The target is a bacterial four-helix bundle protein.

Target sequence: MLYKSHLEVPVFKLAHKLTLEIYRATEKFPRSEIYGIISQLRRAMASIPANIVEGFYRKSRKELIQFLIISRGSCGEVRYFLLLSKDLGYVNVDKYLELDSLVEEIHKQLNGWIRSLKAGA

The starting design is an 89-residue minibinder: MKKYKYEMVLVEIEDLIVIIVAIYDKKGNYLRVDFDSFNKETGEFYIDEDSIVDEEYIDFVEEELKKSGLFTEEEIKKIVEKLQKKKNQ

This is the structural model for those sequences.
Amino acid sequence: MLYKSHLEVPVFKLAHKLTLEIYRATEKFPRSEIYGIISQLRRAMASIPANIVEGFYRKSRKELIQFLIISRGSCGEVRYFLLLSKDLGYVNVDKYLELDSLVEEIHKQLNGWIRSLKAGA
Amino acid sequence: MKKYKYEMVLVEIEDLIVIIVAIYDKKGNYLRVDFDSFNKETGEFYIDEDSIVDEEYIDFVEEELKKSGLFTEEEIKKIVEKLQKKKNQ
């Protein structure tokens, strides 16, 4: 039974916001990348808030941690595709740094949540 | 004079209540999120290593935990005492 909606969780809100920014940023990528970087970056990014929600509705602490760890792994994947997008010239350096810093903040929040769940054991 | 704006989300899972505190500046810009937890079975309160605790933070947490109805007065006193120790470190 839910105490609070996942919509209220700060890391979810940040991840959802960044997902929207990634969708918009990739609209300008070459059409040849539709099934390449566009698809891969969007999938990796959307996995972060999706797994947070999946974990949020689990009944066990172990399962919640597992889904948060999956979300954390997707942060690494997003960071790679953002770097690749910058080096290919699809995203300028300033936009890359902005997006990458948001992924880093999400990663930090996931780590904090995981630590609090593990320490309470 | 308050320096920050705060929001709290409580996530109960098994015997654990995760206390999530989002901190914003006066203009509403996001600053950080702290994750603390309380175990209802053991009575242990964990303050995350990255949590930054001052009097304003403690006052906010105490007020919100009282409003939640999820904690006894004794539990809240224990939480506040541990937060005070962290502040003084």
């Amino acid at each position: 039974m839910l105490y609070k909606s996942h919509l209220e969780v700060p890391v979810f809100k940040l991840a959802h916001k960044l997902t929207l920014e990634i969708y918009r940023a990739t609209e300008k990528f070459p059409r040849s990348e539709i099934y390449g970087i566009i698809s891969q970056l969007r999938r990796a990014m959307a996995s972060i808030p999706a797994n947070i929600v999946e974990g949020f509705y689990r009944k066990s602490r172990k399962e919640l941690i597992q889904f948060l760890i999956i979300s954390r792994g997707s942060c690494g994947e997003v960071r790679y595709f953002l770097l690749l997008s910058k080096d290919l010239g699809y995203v300028n350096v300033d936009k890359y740094l902005e997006l990458d810093s948001l992924v880093e903040e999400i990663h930090k929040q996931l780590n904090g949540w995981i630590r609090s769940l593990k320490a309470g054991a | 004079m308050k320096k920050y704006k705060y929001e709290m989300v409580l996530v109960e899972i098994e015997d654990l209540i995760v206390i999530i505190v989002a901190i914003y500046d006066k203009k509403g810009n996001y600053l950080r999120v702290d994750f603390d937890s309380f175990n209802k079975e053991t009575g242990e309160f964990y303050i995350d290593e990255d949590s930054i605790v001052d009097e304003e933070y403690i006052d906010f947490v105490e007020e919100e935990l009282k409003k939640s109805g999820l904690f006894t007065e004794e539990e809240i006193k224990k939480i506040v005492e541990k937060l005070q120790k962290k502040k003084n470190q």

The site spans the target's N-terminal stretch around Pro10, the region from Phe56 to Leu64, and the C-terminal helix from Glu105 to Gly120. All structures and binding outcomes here are computed, not measured. Each round alters the binder and compares it with the baseline, the best design so far.

Round 1 changes Tyr30 to Phe and Glu49 to Pro. Both sit in loops: Tyr30 hydrogen-bonds to target Glu105 and Gln109, and Glu49 rests against target Arg115. Is this an upgrade or a downgrade?

Prediction: A large downgrade. The model cannot place the binder reliably. The lost hydroxyl or proline's constrained backbone could be responsible.

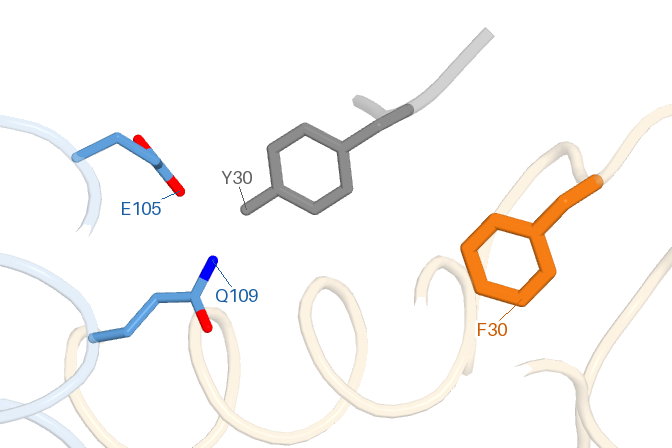
Tyr30 to Phe, overlaid on the earlier pose near target Glu105 and Gln109, with the old side chain gray, the new one orange and target residues blue. Only one of the repeated predictions is pictured each time, with dashes for its possible hydrogen bonds; a bond that most other predictions lack is treated as absent in the text.

Round 2 changes Leu10 to Ser and Phe35 to Leu. Leu10 grazes target Tyr3, while Phe35, on strand 3, lies against target Gln109, Gly112 and Trp113. Does this help or harm binding?

Prediction: It harms, badly. No dependable binding arrangement emerges. Leucine may cover the helix less well than a flat ring, or serine may weaken strand 1.

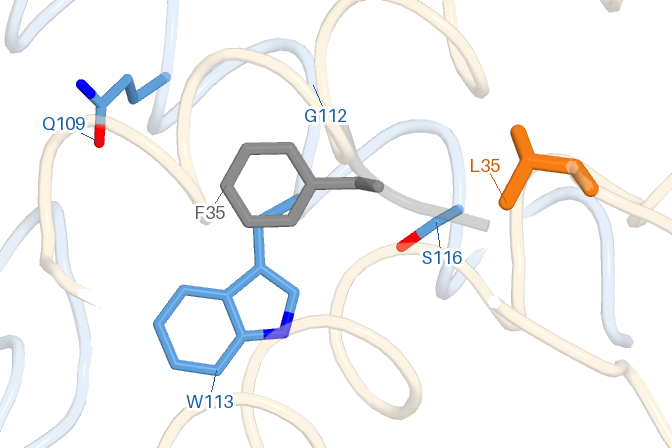
Phe35 to Leu, overlaid on the earlier pose near target Gln109, Gly112 and Trp113.

Round 3 changes the same Phe35 to Ile, and loop residue Asp48, salt-bridged to target Arg115, to Gln. Is binding better, or not?

Prediction: It's far worse. The binder docks differently, with Ile35 making no lasting contact and Gln48 skimming target Arg31, Ile34 and Arg42. Losing ring and charge together probably loosens its hold on the C-terminal helix.

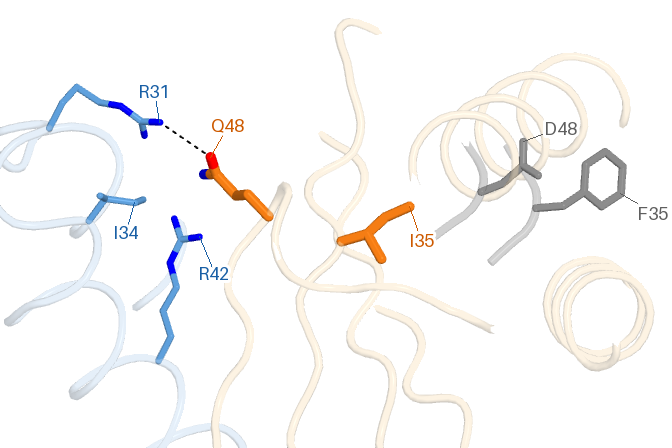
Phe35 to Ile and Asp48 to Gln, with target Arg31, Ile34 and Arg42.

Round 4 changes Ile17 to Val and Ile20 to Met, both on strand 2. Ile17 has no stable target contact, and Ile20 leans on target Pro10. Upgrade or downgrade?

Prediction: An upgrade, and the pair enters the baseline. Met20 reaches target Val9 and Trp113, plausibly because its long, flexible chain fits between these hydrophobic groups. Val17 stays off the interface but could contribute indirectly.

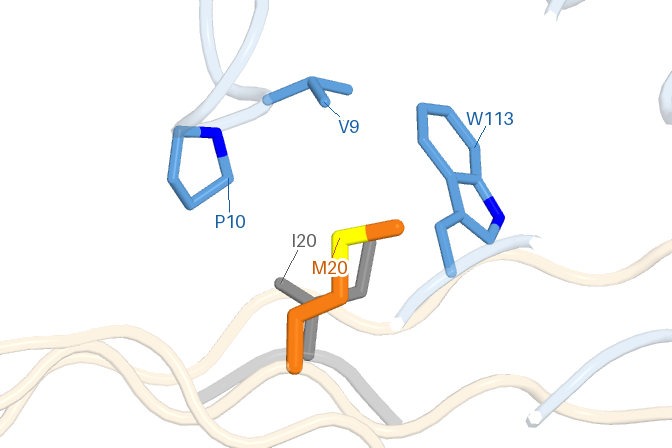
Ile20 to Met, with target Val9, Pro10 and Trp113.

Round 5 changes Tyr30 to Phe and Glu49 to Pro on this new baseline. Tyr30 still bonds to target Glu105 and Gln109, and Glu49 now forms a salt bridge with target Arg115. Help or harm?

Prediction: Severe harm. Again the binder's placement is uncertain, so the improved strand 2 does not rescue this pair.

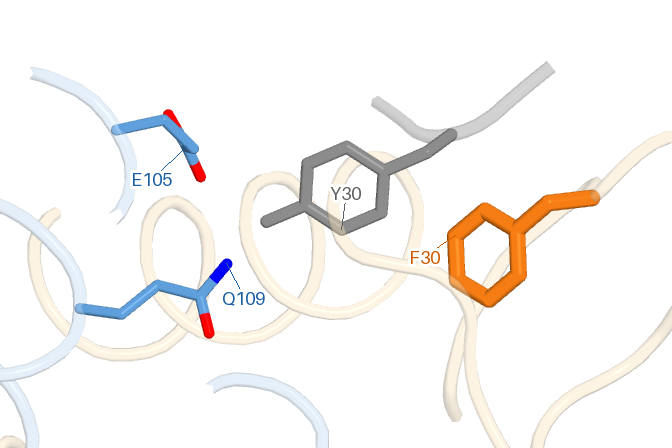
Tyr30 to Phe, overlaid on the earlier pose near target Glu105 and Gln109.

Round 6 changes Ala22 to Thr and Leu65 to Val. Ala22, on strand 2, brushes target Pro10, and Leu65, in the binder's helix, makes no regular target contact. Is binding better?

Prediction: Better, yes, and both changes stay. Thr22 still only brushes Pro10, Val65 remains off the interface, and binder Val18 eases away from target Leu117. The contacts do not explain the gain.

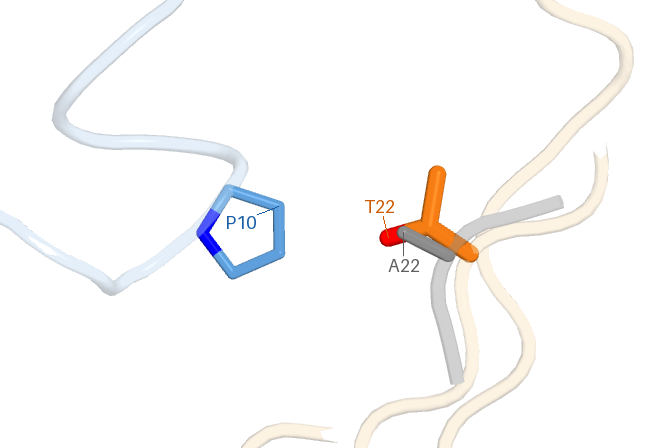
Ala22 to Thr, with target Pro10.

Round 7 changes Val11 to Pro and Phe35 to Pro. Val11, on strand 1, nestles against target Phe56, and Phe35 covers target Gln109, Gly112 and Trp113. Is the variant an upgrade?

Prediction: A downgrade. Pro11 hardly reaches Phe56. Pro35 keeps Gly112 and gains a backbone hydrogen bond to target Ser116, but gives up Gln109 and Trp113. Reduced packing is a likely cost, and proline generally suits strands poorly.

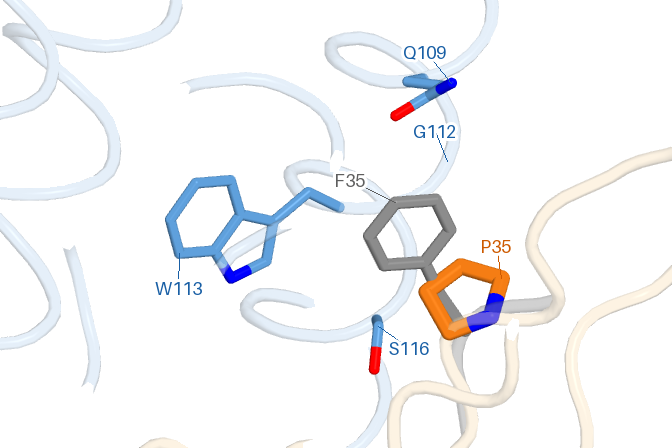
Phe35 to Pro, with target Gln109, Gly112, Trp113 and Ser116.

Round 8 changes Ile13 to Gln and Asp48 to Asn. Ile13, on strand 1, fits against target Lys59, Ser60, Arg61 and Leu64, while Asp48 pairs with target Arg115. Does this help or harm?

Prediction: It harms. Gln13 shifts to target Leu64 and Leu117, and binder Glu14 loses its hydrogen bond to Arg61's backbone. Neutral Asn48 trades the salt bridge for a bond to target Gly112's backbone. Either disruption could matter.

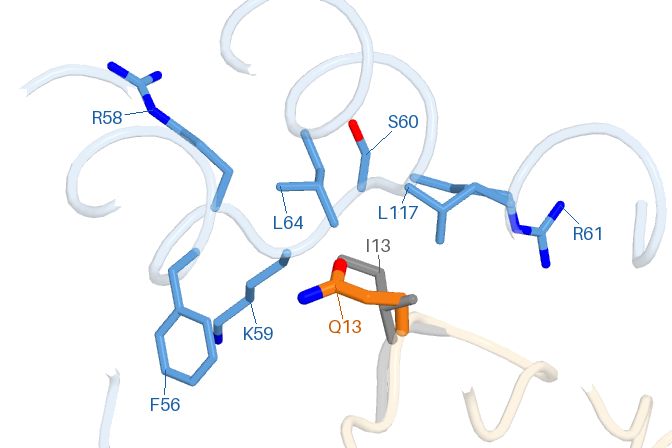
Ile13 to Gln, with target Lys59, Ser60, Arg61, Leu64 and Leu117.

Round 9 changes Phe35, over target Gln109, Gly112 and Trp113, to Met, and Asp50, a loop residue salt-bridged to target Arg115, to Glu. Is binding better, or not?

Prediction: About unchanged, so the baseline stands. Met35 keeps the ring's partners, suggesting that a long, pliable chain can substitute. Glu50 scarcely meets Arg115, so that salt bridge looks dispensable.

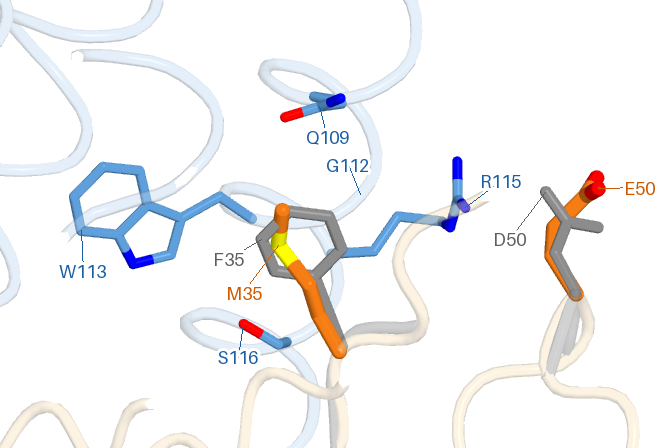
Phe35 to Met and Asp50 to Glu, with target Gln109, Gly112, Trp113 and Arg115.

Round 10 changes Glu14 to Thr, again with Phe35 to Met. From its loop, Glu14 contacts target Ser60 and holds target Arg61 by a salt bridge and a hydrogen bond to its backbone. Upgrade or downgrade?

Prediction: A downgrade. Short, neutral Thr14 loses both bonds, and binder Ile13 slips off target Lys59. Met35 keeps its contacts and was tolerated in round 9, making Thr14 the likelier cause.

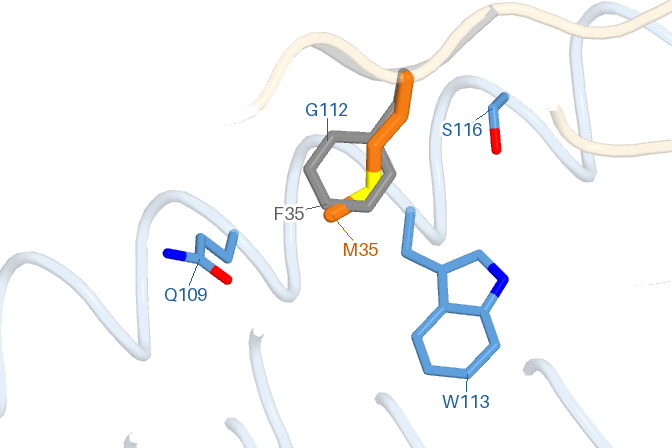
Phe35 to Met, with target Gln109, Gly112 and Trp113.

Round 11 changes Glu14, the partner of target Arg61, to Gln, and Phe35, on the target's C-terminal helix, to Val. Help or harm?

Prediction: Harm. Gln14 keeps the bond to Arg61's backbone but cannot form the salt bridge, and the smaller Val35 loses target Gln109. New backbone hydrogen bonds from binder Asp36 and Ser37 to target Ser116 apparently fail to compensate.

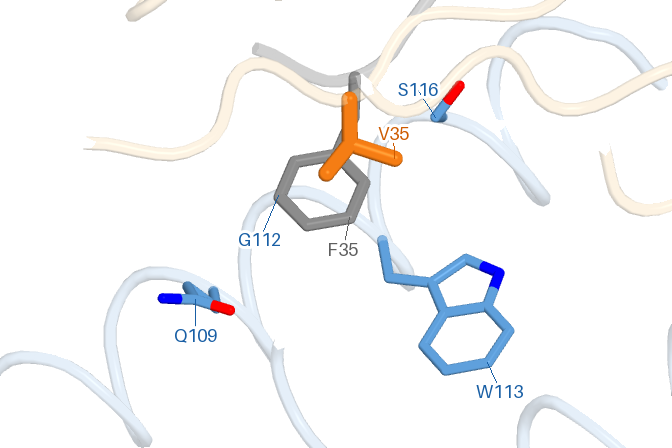
Phe35 to Val, with target Gln109, Gly112, Trp113 and Ser116.

Round 12 changes Tyr46 to Phe and Leu70 to Ala. Tyr46, on strand 4, sits against target Ala119, while Leu70 lies in a loop off the interface. Is binding better?

Prediction: Essentially unchanged. Phe46 still meets Ala119, and Ala70 stays clear of the target. The ring seems sufficient without its hydroxyl.

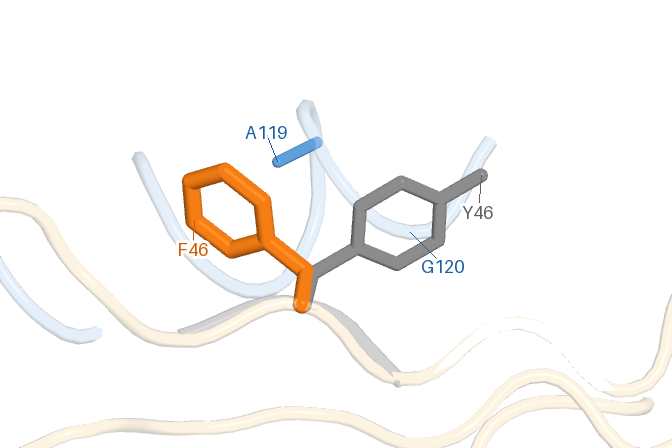
Tyr46 to Phe, with target Ala119 and Gly120.

Round 13 changes Val18 to Ile and Phe35 to Gln. Val18, on strand 2, lightly touches target Trp113, Ser116 and Leu117, and Phe35 spans target Gln109, Gly112 and Trp113. Upgrade or downgrade?

Prediction: Neither; a sideways move. Ile18 presses against Ser116 and Leu117. Gln35 retains Gly112 and Trp113 and hydrogen-bonds to Gln109's backbone. Like methionine, it may have enough reach to replace the ring, though Ile18 could be masking a loss.

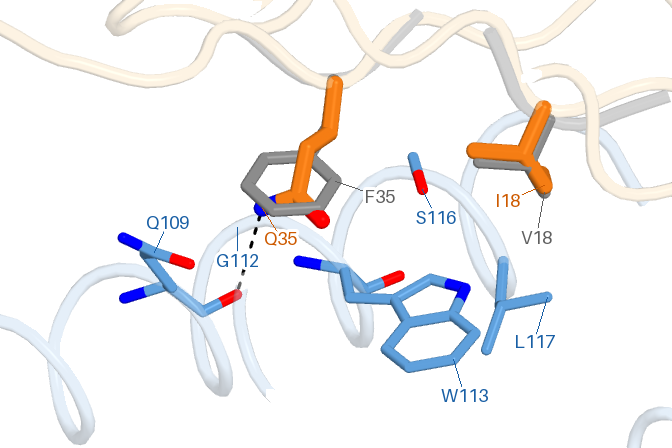
Val18 to Ile and Phe35 to Gln, with target Gln109, Gly112, Trp113, Ser116 and Leu117.

Round 14 changes Val11, against target Phe56, to Arg, and Val18, near target Trp113 and Leu117, to Asn. Does this help or harm?

Prediction: It harms. Arg11 contacts target Tyr3 and Phe56 and hydrogen-bonds to the backbone of target Phe56 and Arg58. Asn18 bonds to target Trp113 and Ser116, but binder Met20 loses target Val9. Burying polar groups may cost more than these bonds repay.

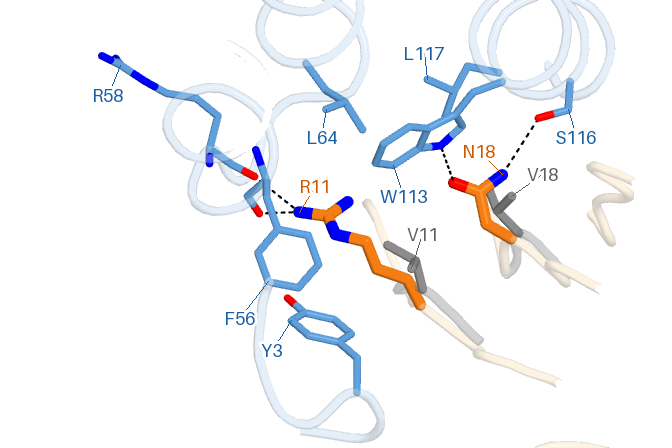
Val11 to Arg and Val18 to Asn, with target Tyr3, Phe56, Arg58, Trp113 and Ser116.

Round 15 changes Leu10 to Ile and Asn39 to Pro. Leu10 grazes target Lys4, and Asn39, on strand 3, hydrogen-bonds to target Gly120's backbone. Is binding better, or not?

Prediction: Much the same. Ile10 meets target Leu2 and binder Glu12 gains a salt bridge to target Lys4, while Pro39 lets go and binder Leu16 loses Gly120. Gains and losses may cancel.

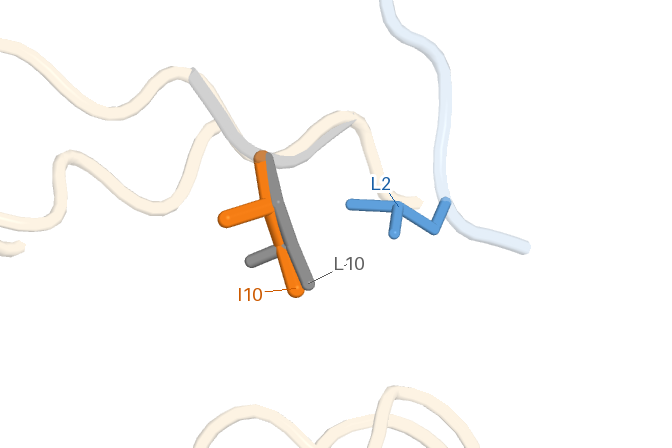
Leu10 to Ile, with target Leu2.

Round 16 changes Tyr30, hydrogen-bonded to target Glu105 and Gln109, to Phe, and Asp36, on strand 3 just touching target Ser116, to Ser. Upgrade or downgrade?

Prediction: An upgrade, and both changes are kept. Phe30 rests on Glu105 without the hydrogen bonds, Ser36 still only skims Ser116, and binder Asp50 loses its salt bridge. These contacts do not account for the gain. They do show Phe30 is workable here, pointing to Pro49 as the problem in rounds 1 and 5, although the baselines differ.

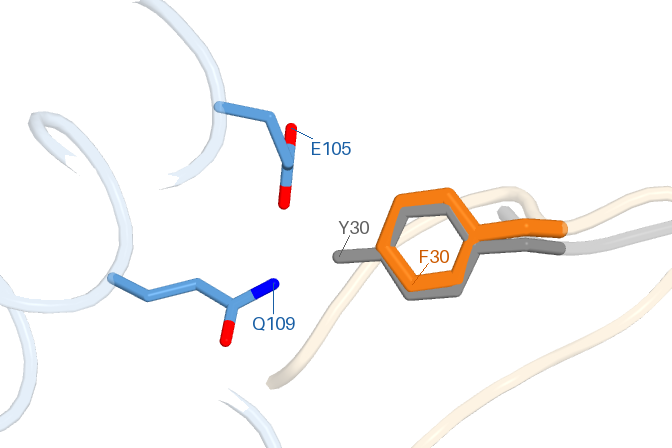
Tyr30 to Phe, with target Glu105 and Gln109.

That design is the best overall, carrying Val17, Met20, Thr22, Phe30, Ser36 and Val65. It is predicted to bind far better than the start, with a confidently modelled interface.

Final sequence: MKKYKYEMVLVEIEDLVVIMVTIYDKKGNFLRVDFSSFNKETGEFYIDEDSIVDEEYIDFVEEEVKKSGLFTEEEIKKIVEKLQKKKNQ

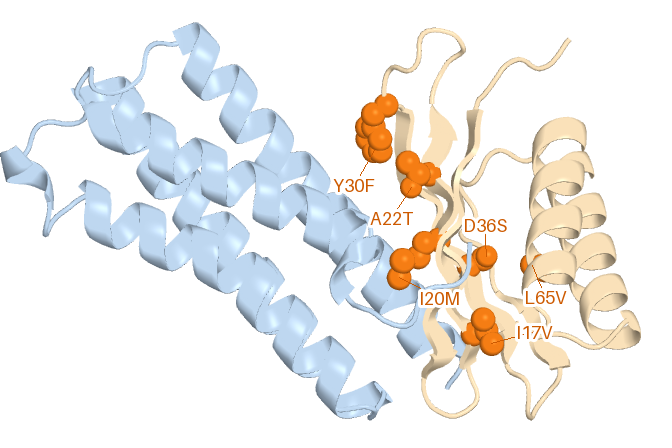
The final complex, with the target pale blue, the binder pale orange and changed side chains as orange spheres.

So what does this target want? Because changes came in pairs, each preference is an inference. The predictions favor a largely hydrophobic sheet face: binder Val11 against target Phe56, Ile13 beside target Leu64, Leu16 and Val18 on target Leu117, and Met20 reaching target Val9 and Trp113. Binder position 35 needs to span target Gln109, Gly112 and Trp113, which Phe does, with Met or Gln as plausible substitutes. Aromatic rings at binder positions 30 and 46 appear not to need hydroxyls.

Around that face, the predictions favor acids opposite the target's arginines: Glu14 for Arg61 and Asp48 for Arg115. They argue against neutralizing those acids, proline at 11 or 49, Leu, Ile, Val or Pro at 35, and trading the hydrophobic side chains at 11, 13 and 18 for polar ones, even when new hydrogen bonds form.